Engineer: The site on this FkbM family methyltransferase from the TACK group mixes acidic side chains with hydrophobic patches and an exposed strand. How does a nanobody cover such a surface and make up for the water it strips from the polar groups?

The target sequence: MHWTIYEAFDYGEYKSLSVKDRVVVDVGAFVGDSAIYFALKGADKVIALEPHPEAYKEMLENIRLNKLENVIVPINAGLASRRGKICIERVDVERTIGTYHRPSSDGEIIALCLGELINKYGIDSNGALKLDCEGCEYDVILNDYAHVKLFDEIILECHSNVGGKPSELLKVLSRDYRCKIVKKHERTWTIHCVRK

The starting nanobody: QVQLVESGGGVVQAGGSLRLSCAASGSTSGIFKMAWYRQAPGNVRRLVAAIGVFSGTPNYEDSVRGRFTISRDNAENTVSLQMNSLKPEDTAIYYCNVIRLRRSRSIIYESWGQGTQVTVSS

Co-folded model of the target and the binder:
């Protein structure tokens, strides 16, 4: 059993999300760290999206080593308000001079939408949503709220200058949720929302 | 930025051993893969060994399998390469490489060390 992934990450902000016996949609799963955390906390199923192929490959290995293939469904995709494509990029930091970065394309990957995930996995009103995708949270919440509001509990991480303002997200979410800011760090806000 | 410092290179007789070490510092958050590459004179830089930071799963170039061992030390930002049964063909500059991802972004950041010379004499 490979428990090092727990020791490498502070899951303090994700403790707020109640996952036991729920289907969790984990957007921005990275190397599977949050998905494994949710599975071990008793989630019935974790739908884990990570768009970058190299991080996704590590997620697959971490799931296998922890024997969680029966709980975690890994998907090499991003999330958006509508099905589409996103670019995968690489930055060679040794070649950066001054403030200029020269990213290069590593191809494209599918962005899925919440509607197709809800339908495919039979996600009911007891589902939980984790959004940590540096900008997709604005697109999804503002442009696909009809599906966002179907989740019982939401935790999201958003940047104040990527895709919009956190206050815009709070205004929309407050229609149906009681929301708390559980962490602020630099330009990043972690917001936890529970259905009224 | 990630800053990588290699050490442990040198001159050794065929059949001997060396241990390379690479310490990562600076913006190390999100590193998920660490590797050693090598470049012999007149050749392209080629992968020698890589290790998943969280999985601990190594992979090796065929010519070094069974002789070299990549490992990550308990200090999470250090990767080592134990090189046993060295051959003259292993002579090269060895480079440390790390790949990191900002969480949830589709952009990876790749960093390289300056390289350390390994010379294996007959």
């Amino acid at each position: 059993m490979h428990w090092t992934i727990y020791e490498a990450f502070d899951y303090g902000e994700y403790k707020s999300l109640s996952v036991k016996d729920r289907v969790v949609v984990d957007v921005g799963a990275f190397v599977g760290d949050s998905a494994i955390y949710f599975a071990l906390k008793g989630a019935d199923k974790v739908i884990a999206l990570e768009p970058h192929p190299e991080a996704y490959k590590e997620m697959l290995e971490n799931i296998r080593l922890n024997k969680l293939e029966n709980v975690i469904v890994p998907i090499n995709a991003g999330l958006a308000s509508r099905r589409g494509k996103i670019c995968i990029e690489r930055v060679d930091v040794e070649r950066t001079i001054g403030t200029y970065h020269r990213p290069s394309s590593d191809g494209e990957i599918i962005a899925l939408c919440l509607g197709e995930l809800i339908n495919k996995y039979g996600i009911d009103s007891n589902g939980a949503l984790k959004l940590d995708c540096e900008g997709c949270e604005y697109d999804v919440i503002l442009n696909d709220y009809a599906h966002v509001k179907l989740f019982d509990e939401i935790i999201l991480e958003c940047h104040s200058n990527v895709g919009g303002k956190p206050s815009e997200l709070l205004k929309v979410l407050s229609r149906d949720y009681r929301c708390k800011i559980v962490k602020k760090h630099e330009r990043t806000w972690t917001i936890h929302c529970v259905r009224k | 930025q990630v800053q990588l410092v290699e050490s442990g290179g040198g001159v050794v007789q065929a059949g001997g051993s060396l241990r390379l070490s690479c310490a990562a510092s600076g913006s190390t958050s999100g590193i998920f893969k660490m590797a050693w590459y090598r470049q012999a004179p007149g050749n392209v830089r080629r992968l020698v060994a890589a290790i998943g930071v969280f999985s601990g799963t190594p992979n090796y170039e065929d010519s070094v399998r069974g002789r070299f061992t990549i490992s990550r030390d308990n200090a999470e930002n250090t990767v080592s390469l134990q090189m046993n049964s060295l051959k003259p063909e292993d002579t090269a500059i060895y480079y440390c490489n790390v790949i990191r991802l900002r969480r949830s972004r589709s952009i990876i950041y790749e960093s390289w060390g300056q390289g350390t010379q390994v010379t294996v004499s007959s």

Analyst: At the start, CDR1 rests on target Phe30 and Val31, CDR2 meets the helix bearing target Glu61, and CDR3 pairs its backbone with the strand from target Glu89 to Val93. All structures and outcomes here are computed predictions, untested by experiment. Numbering is sequential along each chain, with no antibody scheme. Every swap is made in the template, meaning the best nanobody so far.

Engineer: What happens with p.Lys33Arg and p.Tyr109Gly together?

Analyst: The pair is predicted to impair binding. In the template, Lys33 grazes target Glu54 and Tyr109 lies against target Val91. The mutant cannot be placed reliably. Losing the ring and loosening the CDR3 backbone could matter, but neither swap is isolated.

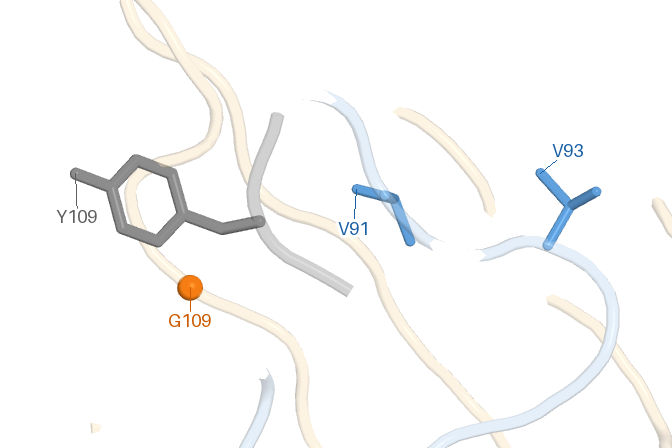
The p.Tyr109Gly swap near target Val91 and Val93, with the old side chain gray, the new residue orange and target residues blue. These views use one predicted model apiece and draw its polar contacts as dashes; the text counts only contacts that most of the models share.

Engineer: And p.Thr57His, in CDR2?

Analyst: This mutant is a poorer predicted binder. Thr57 touches target Glu61 and hydrogen-bonds to it. Histidine may be unable to copy that short hydroxyl's geometry, though there is no dependable pose to check.

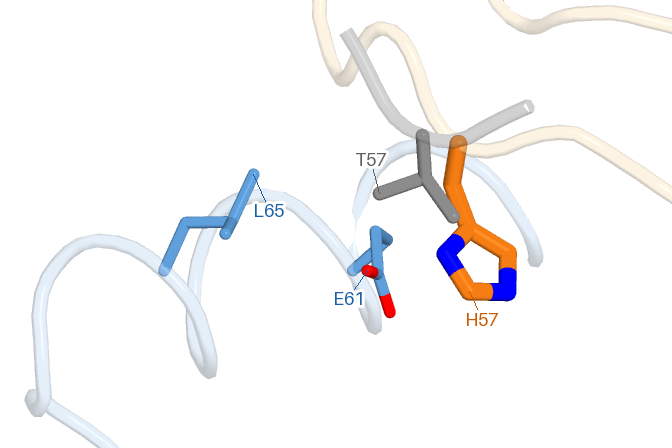
The p.Thr57His swap beside target Glu61 and Leu65.

Engineer: What about p.Thr57Tyr?

Analyst: The modelled interaction gets weaker, again without a trustworthy pose. Tyrosine carries its hydroxyl at the far end of a ring, perhaps too far out to replace threonine's bond to target Glu61. The starting design remains the template.

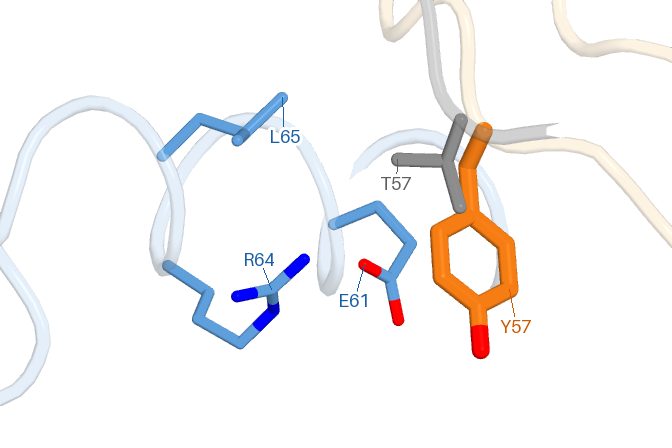
The p.Thr57Tyr swap with target Glu61, Arg64 and Leu65.

Engineer: How does p.Leu101Gly fare in CDR3?

Analyst: It is predicted to improve binding greatly, and this mutant becomes the template. Leu101 leans on target Phe30, which glycine hardly reaches. Binder Arg103 now settles against target Phe30 and Tyr14 and forms a salt bridge with Glu13, although binder Ser55 loses its hydrogen bonds to target Glu58 and Asn62. Glycine probably gives the loop room or flexibility to seat the arginine.

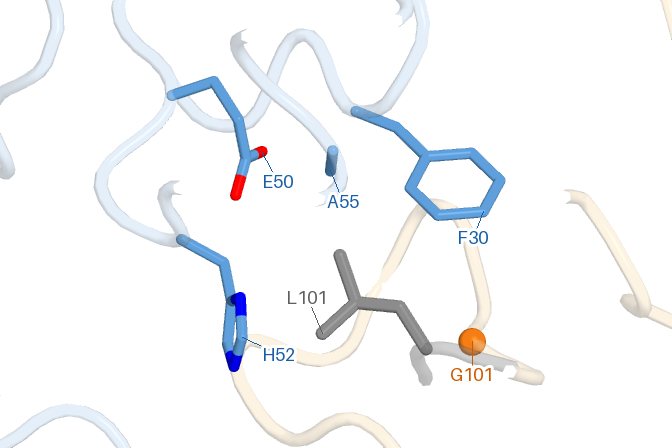
The p.Leu101Gly swap among target Phe30, Glu50, His52 and Ala55.

Engineer: What comes of combining p.Arg103Lys with p.Ile108Lys?

Analyst: Together they are predicted to destabilize the complex severely. Arg103 has salt bridges to target Glu13 and Asp33 and contacts Tyr14 and Phe30; lysine only brushes target Tyr11 and Asp132. Lys108 gains a salt bridge to target Glu50 but loses isoleucine's backbone bonds to target Glu89 and Val91, and the pose shifts. Either the lost arginine contacts or the broken strand pairing could be responsible.

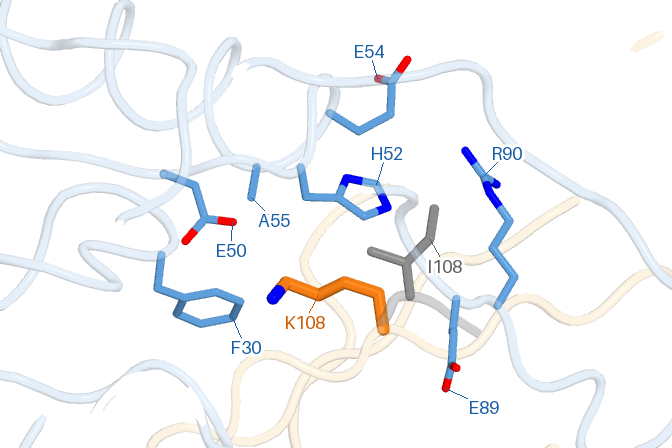
The p.Ile108Lys swap with target Phe30, Glu50, His52, Glu89 and Arg90.

Engineer: Back in CDR2, what does p.Thr57Ile do?

Analyst: It is predicted to impair binding. Isoleucine is branched like threonine but has no hydroxyl, and it trades the hydrogen bond and packing at target Glu61 for contact with Leu65. Binder Ser55 regains its bond to target Glu58 but stops packing against Glu61. A small polar side chain seems to suit position 57.

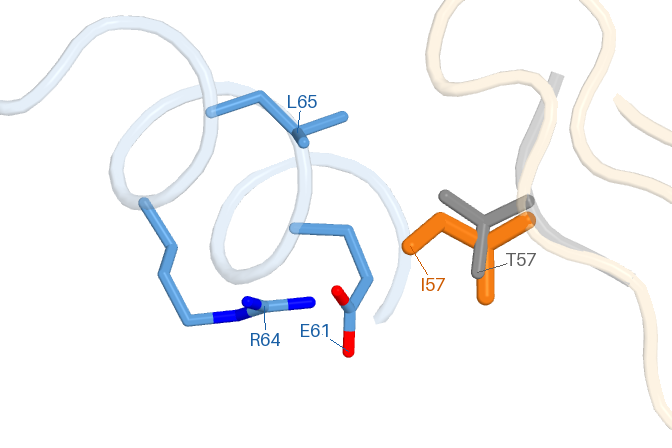
The p.Thr57Ile swap near target Glu61, Arg64 and Leu65.

Engineer: And p.Ser104Gly, in CDR3?

Analyst: The modelled interaction gets stronger, so the swap joins the template. Ser104 only skims target Asp132, Glu134 and their surroundings, whereas Gly104 makes a backbone hydrogen bond to target Glu50. Binder Arg102 reaches target Glu134, and binder Arg103 bonds to the backbone of target Gly28 while leaving Glu13 and Tyr14. Glycine may permit a turn that serine disfavors.

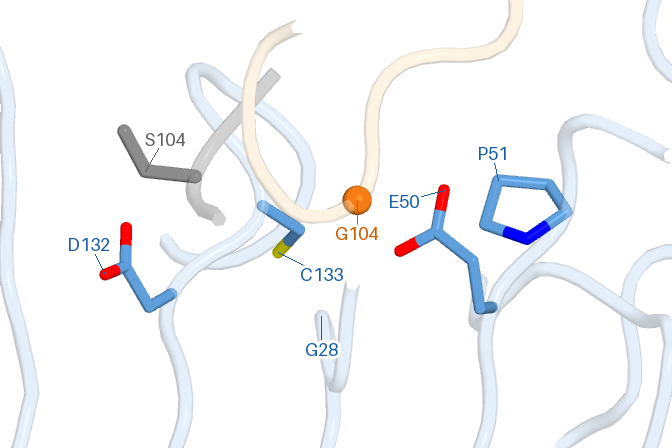
The p.Ser104Gly swap, with the old binder laid onto the new pose, near target Gly28, Glu50 and Asp132.

Engineer: What about the charge reversal p.Glu110Lys?

Analyst: Predicted binding is about the same, and the template keeps glutamate. Lysine gives up a salt bridge to target Arg90 but removes a like-charge approach to Asp92, while binder Arg45 gains a bridge to target Glu94. These effects may cancel. Both residues keep the backbone bonds to target Val91 and Val93.

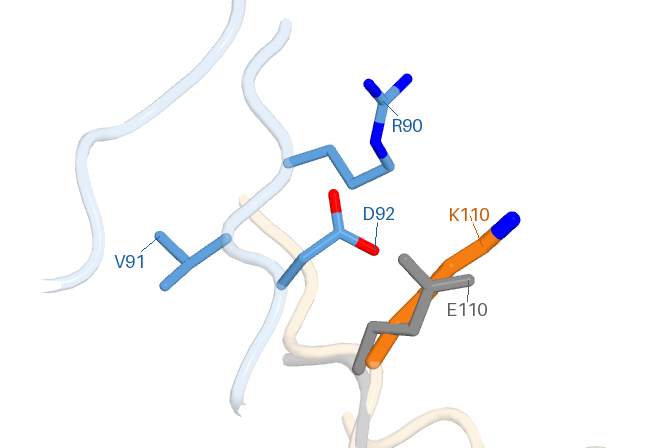
The p.Glu110Lys swap alongside target Arg90, Val91 and Asp92.

Engineer: How do p.Arg105Ser and p.Ile107Arg do together?

Analyst: They are predicted to stabilize the complex, and both enter the template. Position 105 surrenders its salt bridge to target Glu134, while Arg107 keeps isoleucine's packing against target Glu89 and Val91 and adds a bridge to Glu89. Binder Ser106 and Tyr109 gain contact with target Ile88 and Val93, respectively. The positive charge may be more useful along the strand, but the credit belongs to the pair.

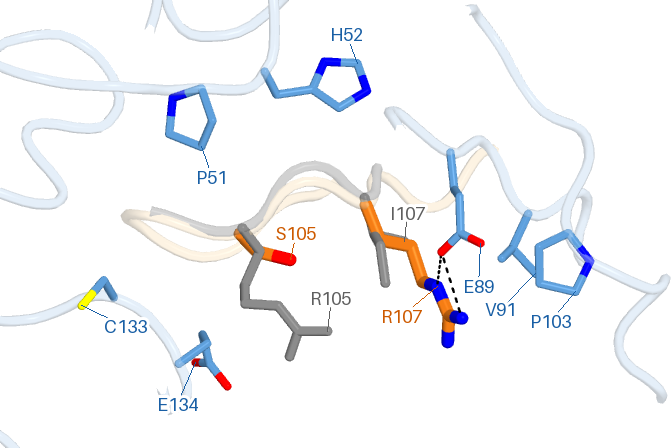
The p.Ile107Arg and p.Arg105Ser swaps with target His52, Glu89, Val91 and Glu134.

Engineer: What is the effect of p.Ser55Asn?

Analyst: The modelled interaction is essentially unchanged, so serine stays. Both residues hydrogen-bond to target Glu58 and touch Glu61. Asparagine bonds to target Asn62 through its side chain where serine has a backbone bond, which looks like an even exchange.

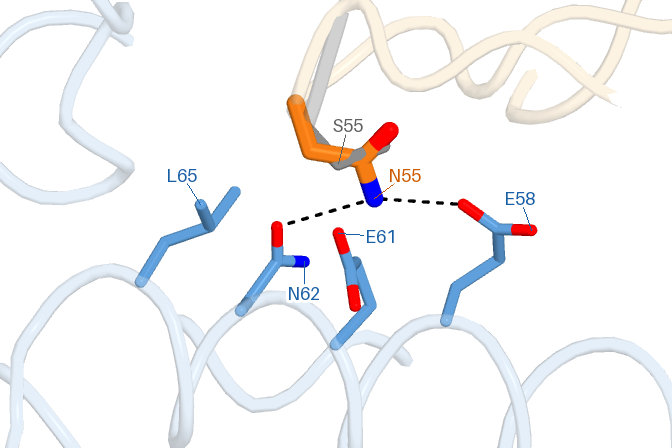
The p.Ser55Asn swap facing target Glu58, Glu61, Asn62 and Leu65.

Engineer: And next door, p.Phe54Thr?

Analyst: This mutant is a comparable predicted binder and is not carried forward. The binder's ring rests on target Ala8 and Val31; threonine instead touches target Ile5 and hydrogen-bonds to Glu58 and Asn62. Neighboring binder residues add backbone bonds to Glu58, so polar contacts apparently make up for the lost hydrophobic ones.

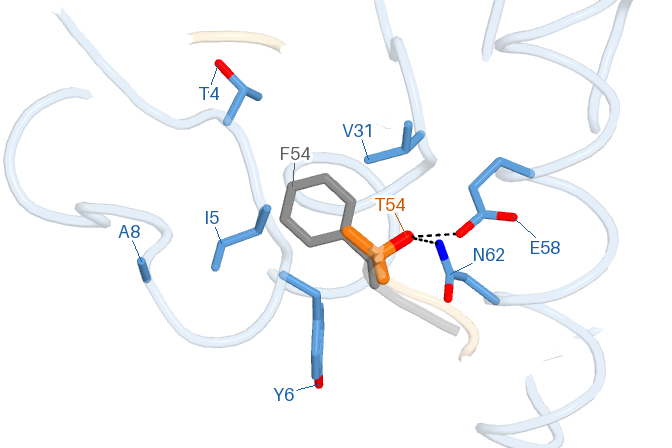
The p.Phe54Thr swap among target Ile5, Ala8, Val31, Glu58 and Asn62.

Engineer: What happens with p.Gly104Ser plus p.Arg107Ile?

Analyst: The modelled interaction gets much weaker. Ser104 pairs with the backbone of target Asp132 and Glu134 in place of glycine's bond to Glu50, and Ile107 cannot form the salt bridge to target Glu89. Binder Arg103 leaves target Gly28 and regains Glu13 and Tyr14. This fits the earlier preference for Gly104, though each reversal's share is unknown.

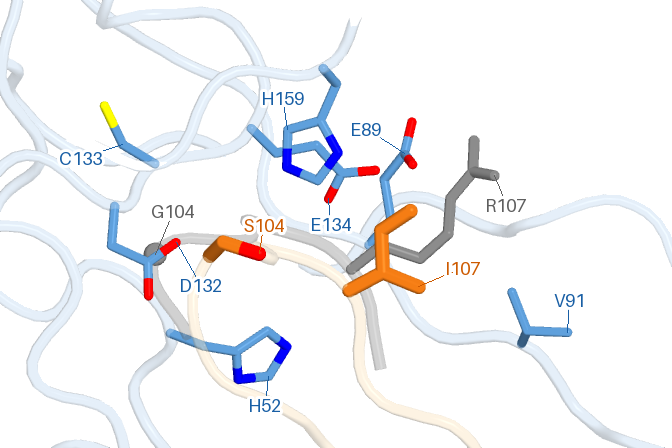
The p.Gly104Ser and p.Arg107Ile swaps near target Glu89, Val91, Asp132 and Glu134.

Engineer: How about p.Gly30Asp with p.Tyr109Ser?

Analyst: That mutant is a far poorer predicted binder. Binder Gly30 only grazes target Phe30, and aspartate finds no lasting partner. Tyr109 spreads over target Val91, Val93 and Tyr100, whereas serine scarcely reaches Val91. Uncovering this hydrophobic patch is a plausible cause, though adding negative charge near an acidic surface could also count.

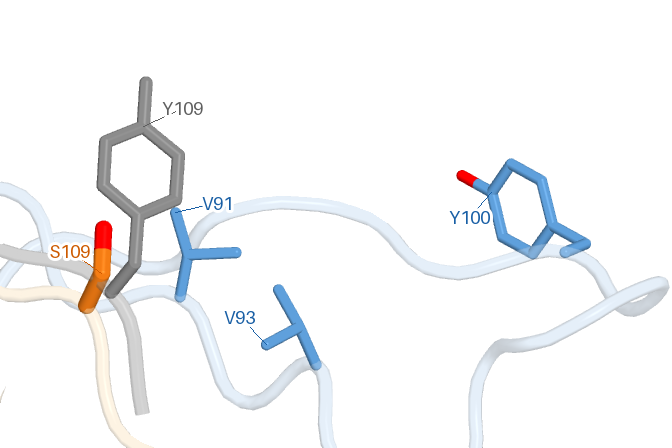
The p.Tyr109Ser swap beside target Val91, Val93 and Tyr100.

Engineer: And p.Phe32Trp with p.Tyr109Met?

Analyst: These swaps are predicted to impair binding sharply. In CDR1, tryptophan keeps phenylalanine's contacts with target Phe30, Val31, Glu54 and Ala55, and adds Glu58. Methionine holds target Val91 but loses Val93 and Tyr100. A flexible chain may be a poor substitute for a flat ring, but tryptophan's bulk cannot be ruled out.

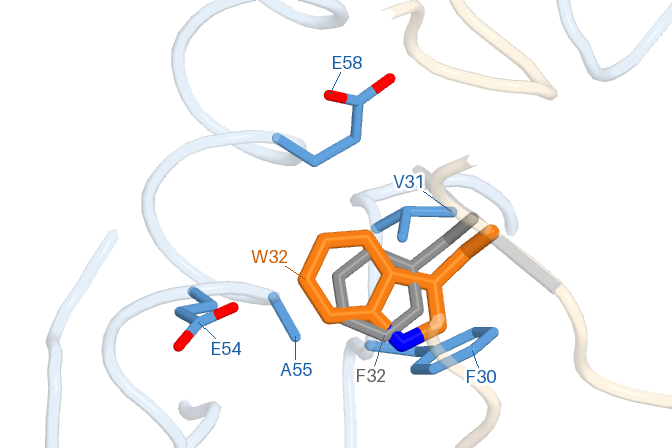
The p.Phe32Trp swap with target Phe30, Val31, Glu54, Ala55 and Glu58.

Engineer: What does p.Ile108Trp do alone?

Analyst: It is predicted to destabilize the complex greatly. Like isoleucine, tryptophan lies against target His52 and Arg90 and pairs with the backbone of Glu89 and Val91. It even adds contact with target Glu54 and a further hydrogen bond to the Glu89 backbone. The contacts do not explain the result; the large ring may strain the fit.

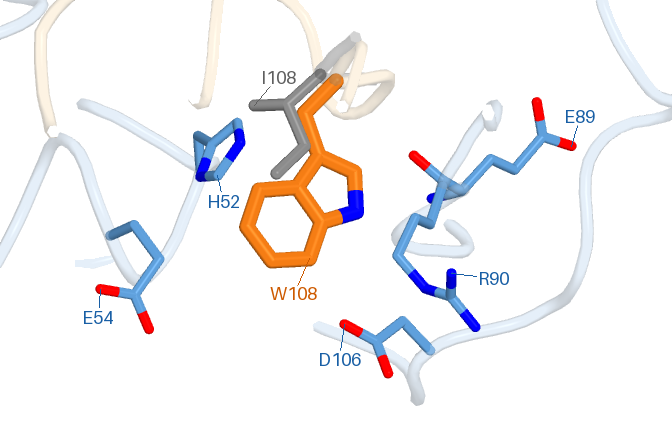
The p.Ile108Trp swap among target His52, Glu54, Glu89 and Arg90.

Engineer: How does p.Ser106Gly turn out?

Analyst: Predicted stability hardly moves, and the template retains serine. Glycine loses the hydrogen bond to the backbone of target Cys87 and the packing against Ile88, but preserves backbone pairing with target Glu89. That pairing may be this position's main job.

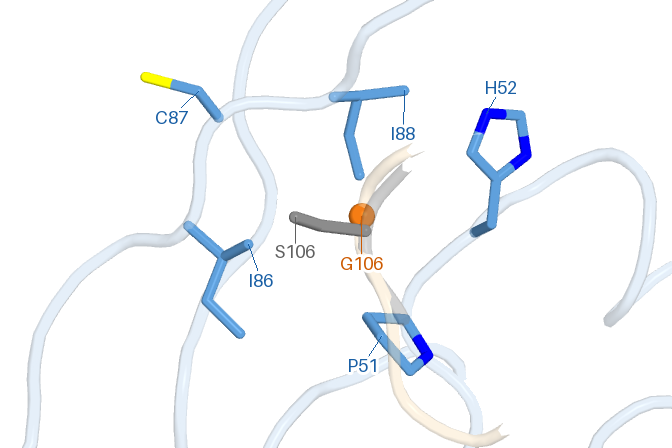
The p.Ser106Gly swap near target Ile86, Cys87 and Ile88.

Engineer: What about p.Arg100Val?

Analyst: The modelled interaction stays about level, so arginine remains. Binder Arg100 just brushes target Tyr100, and valine has no persistent contact. Binder Ile108 gains target Glu54 while binder Tyr109 loses target Tyr100. The position seems peripheral.

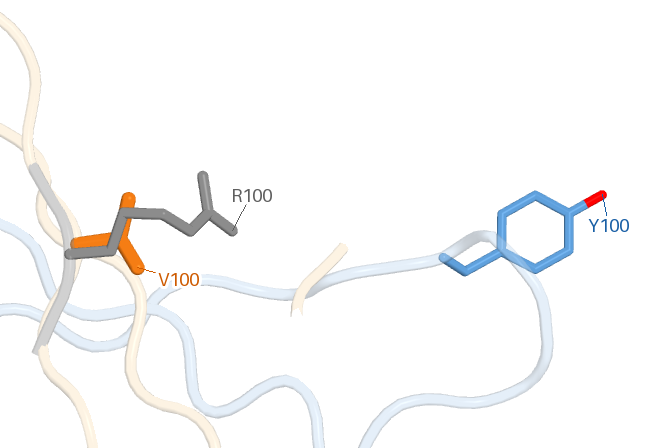
The binder's p.Arg100Val swap beside target Tyr100.

Engineer: And p.Ile108Gln?

Analyst: The result is a much poorer predicted binder. Glutamine keeps isoleucine's contacts with target His52 and Arg90 and its backbone pairing. Binder Tyr109 loses target Tyr100, but that also happens harmlessly with p.Arg100Val, so the contacts explain little. Isoleucine's compact, hydrophobic, branched side chain favors strands, which may be what glutamine, tryptophan and lysine cannot match.

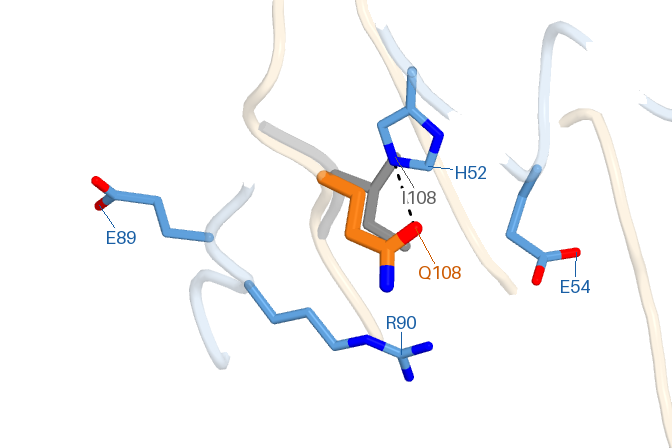
The p.Ile108Gln swap with target His52, Glu54, Glu89 and Arg90.

Engineer: Which design comes out best overall?

Analyst: The template carrying p.Leu101Gly, p.Ser104Gly, p.Arg105Ser and p.Ile107Arg. It is a far better predicted binder than the start, with a confidently modelled interface.

Its sequence: QVQLVESGGGVVQAGGSLRLSCAASGSTSGIFKMAWYRQAPGNVRRLVAAIGVFSGTPNYEDSVRGRFTISRDNAENTVSLQMNSLKPEDTAIYYCNVIRGRRGSSRIYESWGQGTQVTVSS

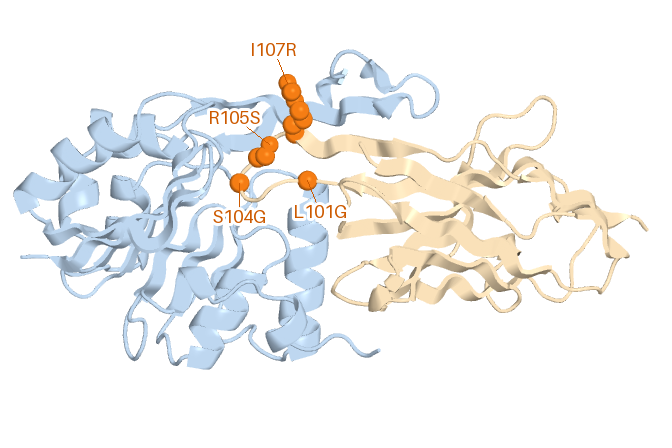
The whole final complex, with the target pale blue, the binder pale orange and side chains that differ from the start as orange spheres.

Engineer: So what does this target want from a binder?

Analyst: The predictions favor a CDR3 whose residues 106, 108 and 110 pair with the backbone of target Glu89, Val91 and Val93. Along that strand they favor compact, hydrophobic Ile108 and, judging from combined swaps, Arg107 against target Glu89 and an aromatic Tyr109 over the target valines. Glycines at 101 and 104 appear to help binder Arg103 settle by target Asp33 and Asp132. Outside CDR3, binder Phe32 covers target Phe30 and Val31, while small polar residues at 55 and 57 hydrogen-bond to the acidic helix.

Binder positions 54, 55, 100, 106 and 110 each tolerate the alternative tried. The predictions argue against larger residues at 57, bulky or polar ones at 108, and combinations that remove Arg103 or the ring at 109. Extra contacts alone do not ensure stronger predicted binding here, and removing a side chain can help when it lets a neighbor fit.